# Mutating an antibody Fv against a winged helix-turn-helix protein

The target was a winged helix-turn-helix domain-containing protein from *Faecalibacillus faecis*.

Target sequence, whose residues carry no prefix: MNDRLNDRLNDRLNDRLNDRLNDRLNSSMKGILEQLYIDPGYSVTELSKLLGISRTTVSNSIKKLKNQGIIERVGNNKKGYWKIKR

Starting Fv, with heavy (H:) and light (L:) chains each numbered sequentially: VH: QVQLQQSGPGLVKPSQTLSLTCGISGDSISASLPAWNWLRQSPSRGLEWLGRTRYLGGVENDYAVSMKSRITINPDTSRNQFSLQLNSVTPEDTAVYYCARLATSSYYLGTYNGHVWGRGTLVTVSS VL: QSVLTQPPSASGTPGQRVTISCSGSSSNIGRNIVNWYQQVPGKPPKLLIYYNNSRPSGVSDRFSGSKSGTSASLAISGLQSEDEADYYCEAFDFSLMSFVFGGGTKLTVL

Predicted starting complex, target first:
């Protein structure tokens, strides 16, 4: 049962996270992806609070995830969200 | 104001399919960030989340792992509603069923009003 | 058995402060936000606290939430008779890939 739950989460994240992308993701980036799966509308401030890391670290990690094609912004900065790309 | 109107039968026989619908007024089922949820509540198991449907560039459904073999949630944009189908029910599925709009980010307009629950529908599974 | 553990009951007299605990694990509260709901008999749950310690518009500042490690707490100060209700904590659980609830705490105002 727990293995299947982990497989489901891994499947959704791993569609865009192959072995090479895993080498390029630190713990902050992985934590952000997990939280965006729960709610793609979390703000930088909310992610900072959830993960216990600075807002600057969150912003930089999001920029890295975006630049690597792992997430994309949908909508504007005020009313948008971060979609995890397949 | 967002409001949810539940409908569906209150009595279902064992092994049949439980079907409920939730009509939405004051918002669109295809709005991006809100999640459209089904939950249930019984004295023996308390509150349980069953699943959700969301529009994130397309329909995205998530189901509780305990339910995923039996559950389907379908949005209907033409009627602005979403449905629950739970197959192969047993008396253990007897509960009050709720639909709920849960908008979780504080950024989204209506976040503080984004938690809207239907009144609930008691569904009894009995021969 | 609920994934999140709450005391089944709590009580206090008007004016007192009452706390309700919610115990989870690293797969839920330890990684994720905690929401709290108030439920008056015969009605659906109502969001009381979101994002661990934030209050929706219209919820009294007598209600406060906190989270530490894998546990969360709801505090009600200045207890009033209208606070008599059931209270539930909720968080997402990555092991179950589900939003999970506590078993509920029945608060009695004496």
């Amino acid at each position: 049962m727990n293995d299947r739950l982990n497989d489901r989460l891994n499947d959704r994240l791993n569609d865009r996270l192959n072995d090479r992308l895993n080498d390029r993701l630190n713990s902050s980036m992985k934590g952000i992806l997990e939280q965006l799966y729960i709610d793609p509308g979390y703000s930088v401030t909310e992610l900072s609070k959830l993960l216990g890391i600075s807002r600057t670290t969150v912003s930089n990690s999001i920029k890295k995830l975006k630049n690597q094609g792992i997430i994309e912004r949908v909508g504007n900065n005020k009313k948008g969200y971060w979609k995890i790309k397949r | 104001q967002v409001q949810l109107q539940q409908s569906g039968p209150g009595l279902v026989k064992p092994s049949q399919t439980l079907s409920l619908t939730c009509g939405i007024s004051g918002d669109s089922i295809s709005a991006s960030l809100p999640a459209w949820n089904w939950l249930r509540q019984s004295p023996s198991r308390g509150l349980e989340w069953l699943g959700r449907t969301r529009y994130l560039g397309g329909v995205e459904n998530d189901y509780a792992v305990s339910m995923k073999s039996r559950i389907t949630i379908n949005p209907d944009t033409s009627r602005n509603q979403f449905s629950l189908q739970l197959n192969s029910v047993t008396p253990e599925d007897t509960a009050v069923y709720y639909c709920a709009r849960l908008a979780t980010s504080s950024y989204y307009l209506g976040t503080y009003n984004g938690h809207v629950w239907g009144r609930g529908t008691l569904v009894t599974v009995s021969s | 058995q609920s994934v999140l553990t709450q005391p089944p009951s709590a009580s206090g007299t008007p004016g007192q402060r009452v706390t309700i605990s919610c115990s989870g694990s690293s797969s839920n509260i330890g990684r994720n936000i905690v929401n709290w709901y108030q439920q008056v008999p015969g009605k659906p749950p109502k969001l009381l606290i979101y994002y661990n310690n934030s209050r929706p518009s219209g919820v009294s500042d007598r209600f406060s939430g906190s989270k530490s490690g894998t546990s969360a707490s709801l505090a009600i100060s200045g207890l009033q008779s209208e606070d008599e209700a059931d209270y539930y904590c909720e968080a997402f659980d990555f092991s179950l890939m589900s939003f999970v609830f506590g078993g509920g705490t029945k608060l009695t105002v004496l």

All structures and mutational effects were predicted by computation rather than measured in experiments.

## CDR-H2 and the light-chain loops

The first mutant carried H:N61T in CDR-H2, and after this mutation its predicted affinity matched that of the parent, the best design so far. H:N61 had only grazed target R12, and threonine made no lasting contact, so little seemed to be at stake. The mutation was not kept.

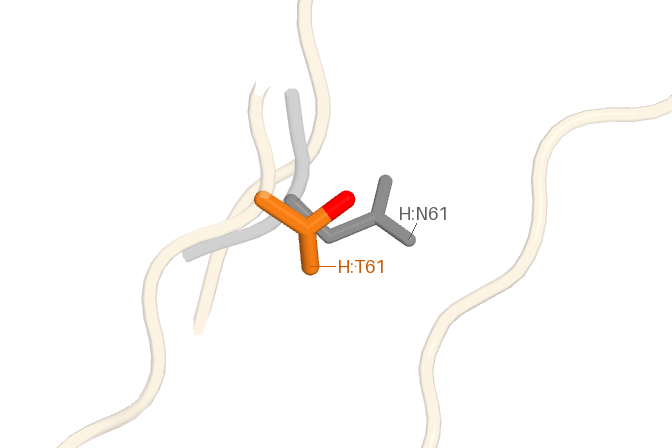
Close-up of H:N61T, with the old side chain gray and the new one orange; target residues, blue in other close-ups, are too distant to be drawn. Here and below, any dashes link polar atoms that lie close in one sampled model; the discussion ignores those that don't recur across predictions.

The interaction made by the L:N32D and L:F94Y mutant was predicted to be far weaker than the parent's. In CDR-L1, L:N32 had hydrogen-bonded to Q35, while L:F94 in CDR-L3 had rested against E34 and I38. The mutant could not be placed reliably on the target and was discarded. A new negative charge near E34 may have been unfavorable, but either mutation could have been responsible.

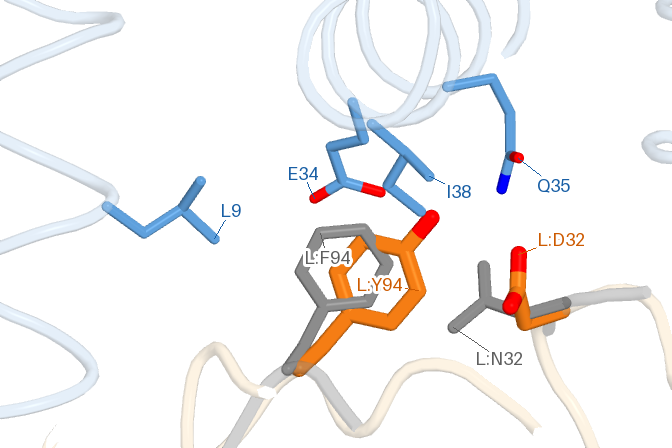
L:N32D and L:F94Y laid onto the parent's pose, with target L9, E34, Q35 and I38.

In the presence of L:M97L in CDR-L3, modelled binding appeared unaffected. Methionine had lain against target L9 and Y37, whereas the shorter, branched leucine only brushed L13. The pose shifted, adding a hydrogen bond from H:R52 to the Y37 backbone and contact between H:K68 and D7, which may have offset the loss. The parent was retained.

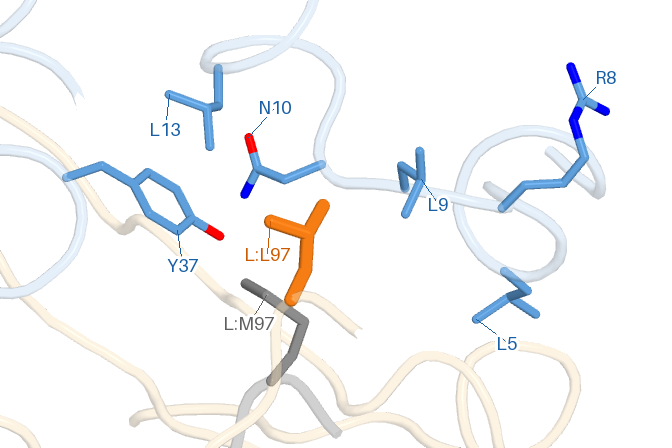
L:M97L with target residues including L9, L13 and Y37.

## CDR-H1 and CDR-H2 near Y81

If H:L33K in CDR-H1 and H:Y55V in CDR-H2 were made together, binding was expected to be comparable to the parent's. H:L33 had lightly touched G41, G80 and Y81, and lysine hydrogen-bonded to the G41 backbone. Valine lost the tyrosine's faint contact with Y81. As the pose shifted, neighbors traded contacts, with H:R54 replacing H:L56 against P40. Gains and losses apparently cancelled, and neither mutation was kept.

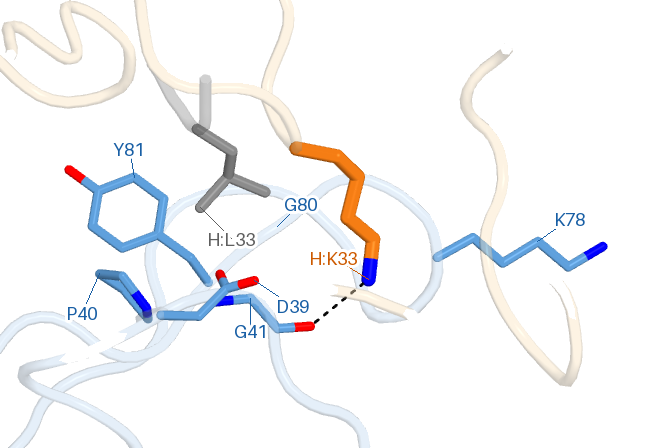
H:L33K with target residues including P40, G41, G80 and Y81.

## Contacts around E34 and I38

Incorporating H:R52K in CDR-H2 and L:F94K in CDR-L3 reduced predicted affinity. H:R52 had hydrogen-bonded to the I38 backbone, but its replacement merely grazed K49. In a shifted pose, L:K94 left E34 and I38 to lie against Y42 and form salt bridges with D39 and E46. These charge pairs apparently did not repay the lost packing and backbone bonds, including that from H:R54 to Y37. The parent stood.

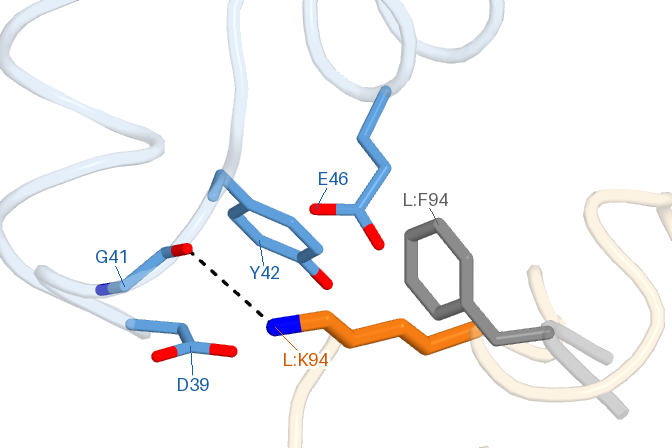
L:F94K with target D39, G41, Y42 and E46, the parent laid onto the new pose.

After L:F94K was paired instead with L:L96F, also in CDR-L3, the binder again showed a predicted loss in affinity. This time L:K94 formed a salt bridge with E34, but it still lacked the ring's contact with I38. Neither residue at L:96 steadily touched the target. The mutation shared by these two rejected mutants suggested that covering nonpolar I38 was worth more than pairing charges.

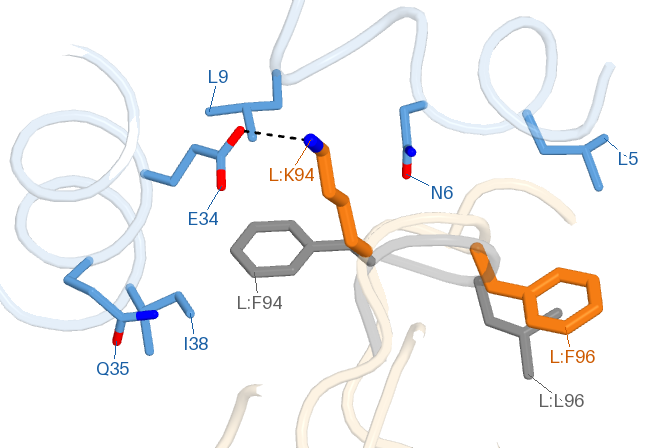
L:F94K and L:L96F with target residues including E34, Q35 and I38.

## CDR-H3 and its neighbors

The interaction made by the mutant with H:Y107Q in CDR-H3 and L:Y51I in CDR-L2 kept the parent's computed strength. Glutamine exchanged packing against K79 for hydrogen bonds to the backbones of G41 and G80. L:Y51 had contacted Y42 and E46 and hydrogen-bonded to the latter, whereas isoleucine only skimmed Y42. A heavy-chain gain may have masked a light-chain loss. Neither mutation was carried forward.

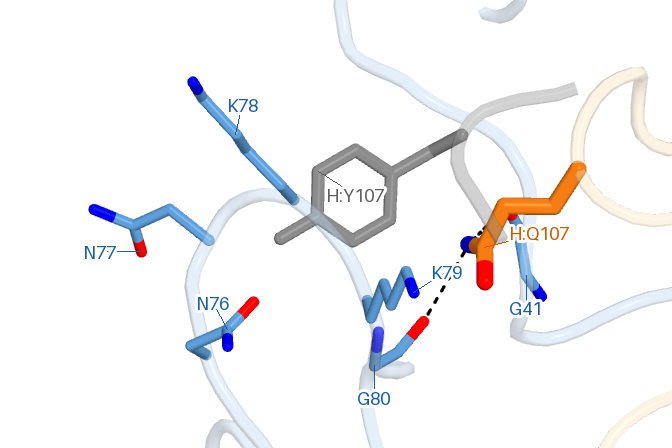
H:Y107Q with target residues including G41, K79 and G80.

In the presence of H:G57L in CDR-H2 and H:Y107F, predicted binding appeared unchanged. Leucine preserved the glycine's backbone hydrogen bond to Y81 and added packing against V74 and K83, while H:E60 gained a salt bridge with K83. Phenylalanine, however, left K79 and scarcely reached E46. The added contacts brought no net advantage, and the parent remained.

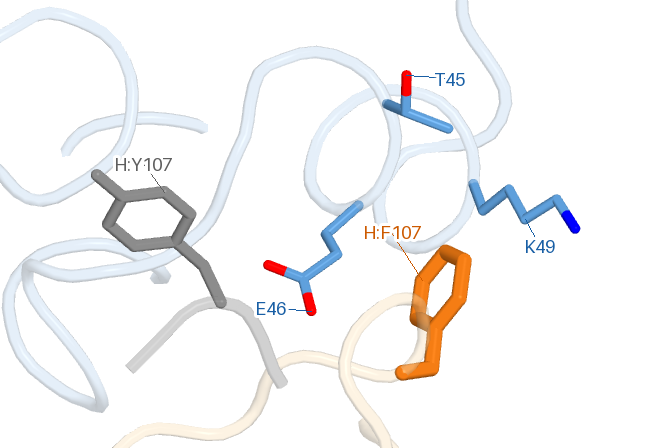
H:Y107F with target T45, E46 and K49, the parent laid onto the new pose.

If H:S106E was made in CDR-H3, binding was predicted to be comparable. Serine had hydrogen-bonded to E46 through both backbone and side chain. Glutamate kept only the backbone bond and put a like charge beside E46. New hydrogen bonds from H:R52 to the Y37 backbone and from the H:T104 backbone to D39 perhaps compensated. The mutation was set aside.

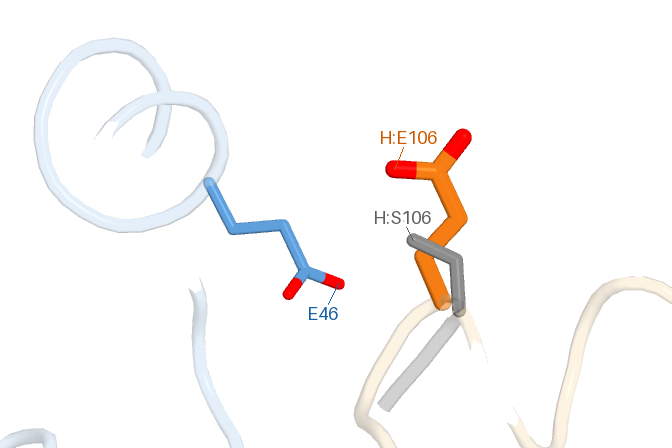
H:S106E beside target E46.

## Loops facing Q35, I38, D39 and Y81

Incorporating H:G57Q in CDR-H2 and L:F99E in CDR-L3 left computed affinity about the same. The Fv nevertheless adopted a different pose. H:Q57 lay against S54 instead of bonding to Y81, and L:E99 had no stable contact where phenylalanine had covered I38. The result therefore said little about whether the original arrangement tolerated these mutations, and neither was kept.

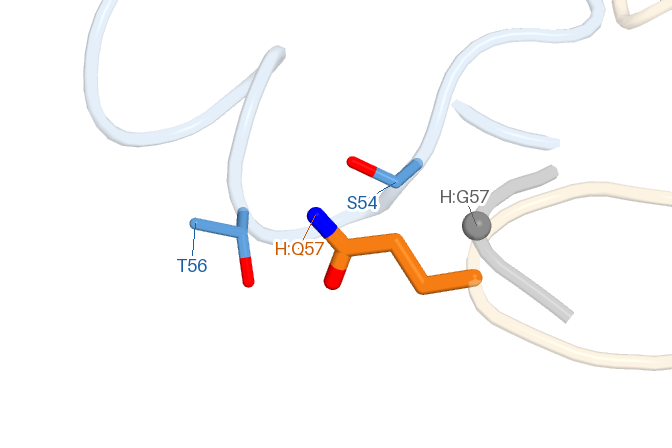
H:G57Q with target S54 and T56, the parent laid onto the new pose.

After L:N28I and L:N32M in CDR-L1, the binder showed parity with the parent in predicted affinity. Position L:28 made no persistent contact in either form. L:M32 gave up the hydrogen bond to Q35 for glancing contacts with E34, Q35 and I38, and L:R31 also lost its bond to Q35. These bonds thus seemed replaceable, perhaps by those gained at H:R52 and H:T104. The parent was unchanged.

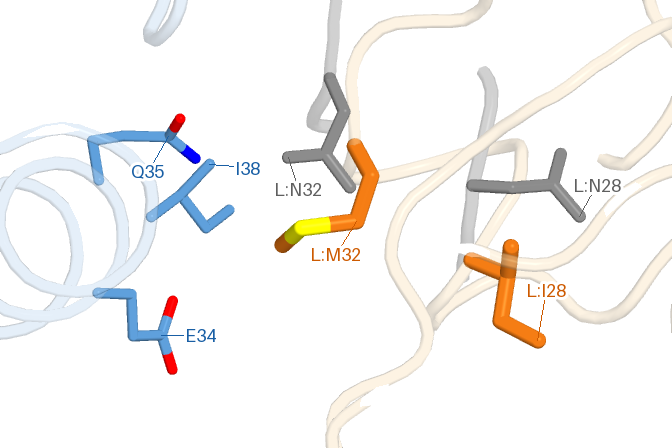
L:N28I and L:N32M with target E34, Q35 and I38.

The interaction made by the H:T104I mutant retained the parent's modelled strength. This CDR-H3 threonine had both touched D39 and hydrogen-bonded to it. Isoleucine, lacking a hydroxyl, bonded to D39 through its backbone instead, which probably softened the loss. It was not adopted.

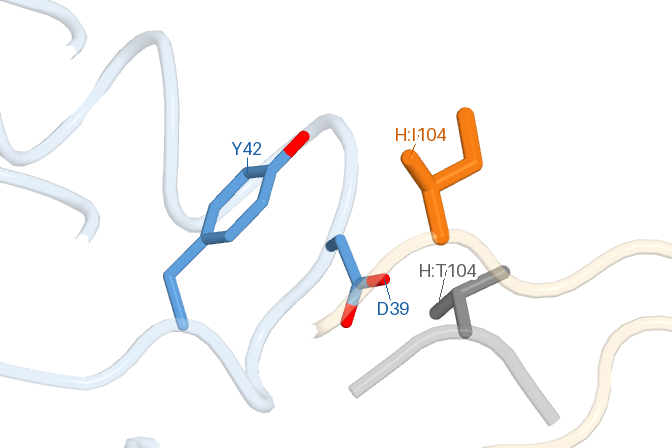
H:T104I with target D39 and Y42.

## The surface around G41 and Y42

In the presence of H:L33G in CDR-H1 and H:Y107K in CDR-H3, predicted binding appeared enhanced, and this mutant became the parent. Where tyrosine had rested on K79 alone, lysine lay along G41, K79 and Y81 and hydrogen-bonded to the G80 backbone, despite the nearby positive charge of R73. Glycine, like the leucine before it, made only marginal contacts.

The pose shifted, and the H:S32 backbone gained a bond to Y81 while H:T104 switched from D39 to Y42. Removing the leucine may have made room for lysine near G41 and G80, but neither mutation was tested alone.

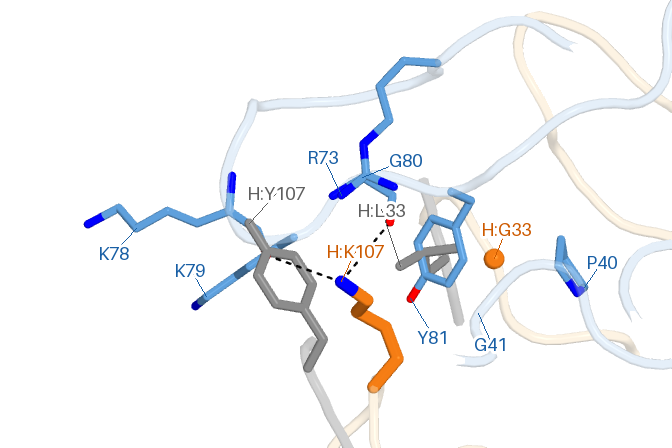
H:L33G and H:Y107K with target residues including G41, R73, K79, G80 and Y81.

If H:P34I in CDR-H1 and L:I33F in CDR-L1 were added, binding was expected to be better than the new parent's, and both were carried forward. L:I33 had contacted only target L50, whereas the broader phenylalanine spanned Y42, E46, K49 and L50. An aromatic ring can pack against the carbon stems of charged residues as well as against nonpolar ones, which plausibly helped here. H:I34 lost the proline's slight contact with Y81, but the pose shifted, so an indirect contribution through loop shape remained possible.

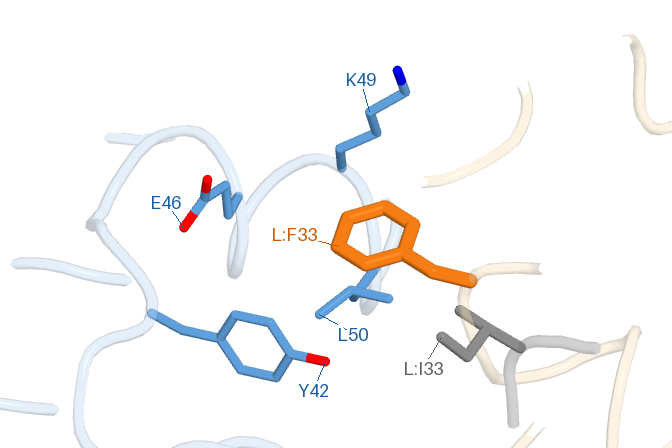
L:I33F with target Y42, E46, K49 and L50.

Incorporating H:G33Y in CDR-H1 boosted predicted affinity, giving the next parent. Glycine had hardly reached Y81. Tyrosine fitted against D39, P40, G41 and Y81 and hydrogen-bonded to D39, while H:T104 regained its own bond to D39. Here the gain belonged to a single mutation. A broad ring tipped with a hydroxyl apparently supplied both packing and a polar bond, a combination that leucine, lysine and glycine had not offered.

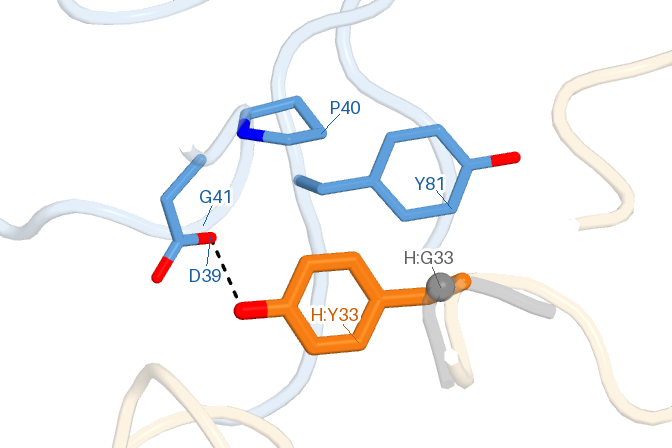
H:G33Y with target D39, P40, G41 and Y81.

After H:S105L in CDR-H3 and L:F33Y in CDR-L1, the binder showed a large predicted loss in affinity. Serine had nestled against G41, hydrogen-bonding to that residue's backbone and, through its own backbone, to D39. Leucine only leaned on D39. L:Y33 retained just L50 of the phenylalanine's partners, and in the shifted pose L:Y51 no longer packed against Y42 and E46. Extra bulk at either site may have disturbed a close fit, and both mutations were rejected.

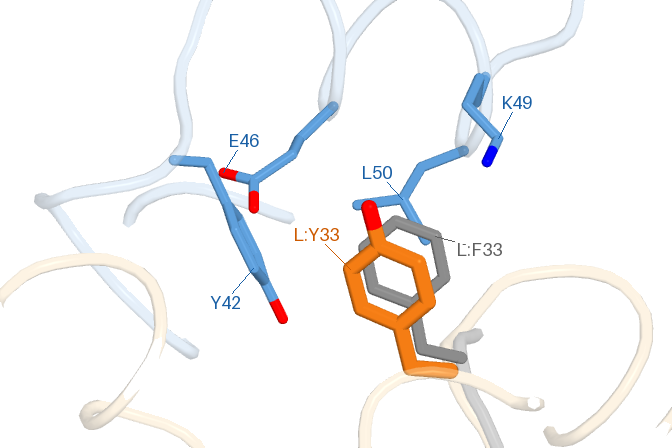
L:F33Y with target Y42, E46, K49 and L50.

## The interface as a whole

The best design carried H:L33Y, H:P34I, H:Y107K and L:I33F, and was predicted to bind far better than the starting Fv, with a confidently modelled interface.

Its sequence was: VH: QVQLQQSGPGLVKPSQTLSLTCGISGDSISASYIAWNWLRQSPSRGLEWLGRTRYLGGVENDYAVSMKSRITINPDTSRNQFSLQLNSVTPEDTAVYYCARLATSSKYLGTYNGHVWGRGTLVTVSS VL: QSVLTQPPSASGTPGQRVTISCSGSSSNIGRNFVNWYQQVPGKPPKLLIYYNNSRPSGVSDRFSGSKSGTSASLAISGLQSEDEADYYCEAFDFSLMSFVFGGGTKLTVL

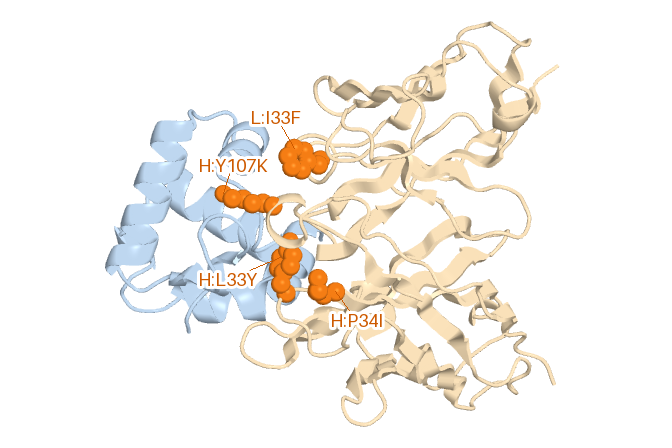
The whole final complex, with the target pale blue, the binder pale orange and side chains that differ from the start as orange spheres.

The predictions favored aromatic side chains on three target patches: tyrosine at H:33 against D39, P40, G41 and Y81; phenylalanine at L:33, alongside L:Y51, over the surface around Y42 and E46; and L:F92, L:F94 and L:F99 around I38. Of these, only the benefit of H:Y33 was isolated by a single mutation.

Between these patches, the favored design used polar side chains to bond to the target's backbone. H:R52 and H:R54 reached Y37, the small H:S105 reached G41, and the flexible H:K107 ended up bonded to N77. H:E60 and H:D62 added salt bridges with R16 and R12, respectively.

The predictions argued against trading L:F94 for lysine, even when salt bridges resulted, and most strongly against the pairs L:N32D with L:F94Y and H:S105L with L:F33Y. Although blame within each pair was unresolved, they favored keeping phenylalanine at L:33 and L:94, an uncharged residue at L:32 and serine at H:105.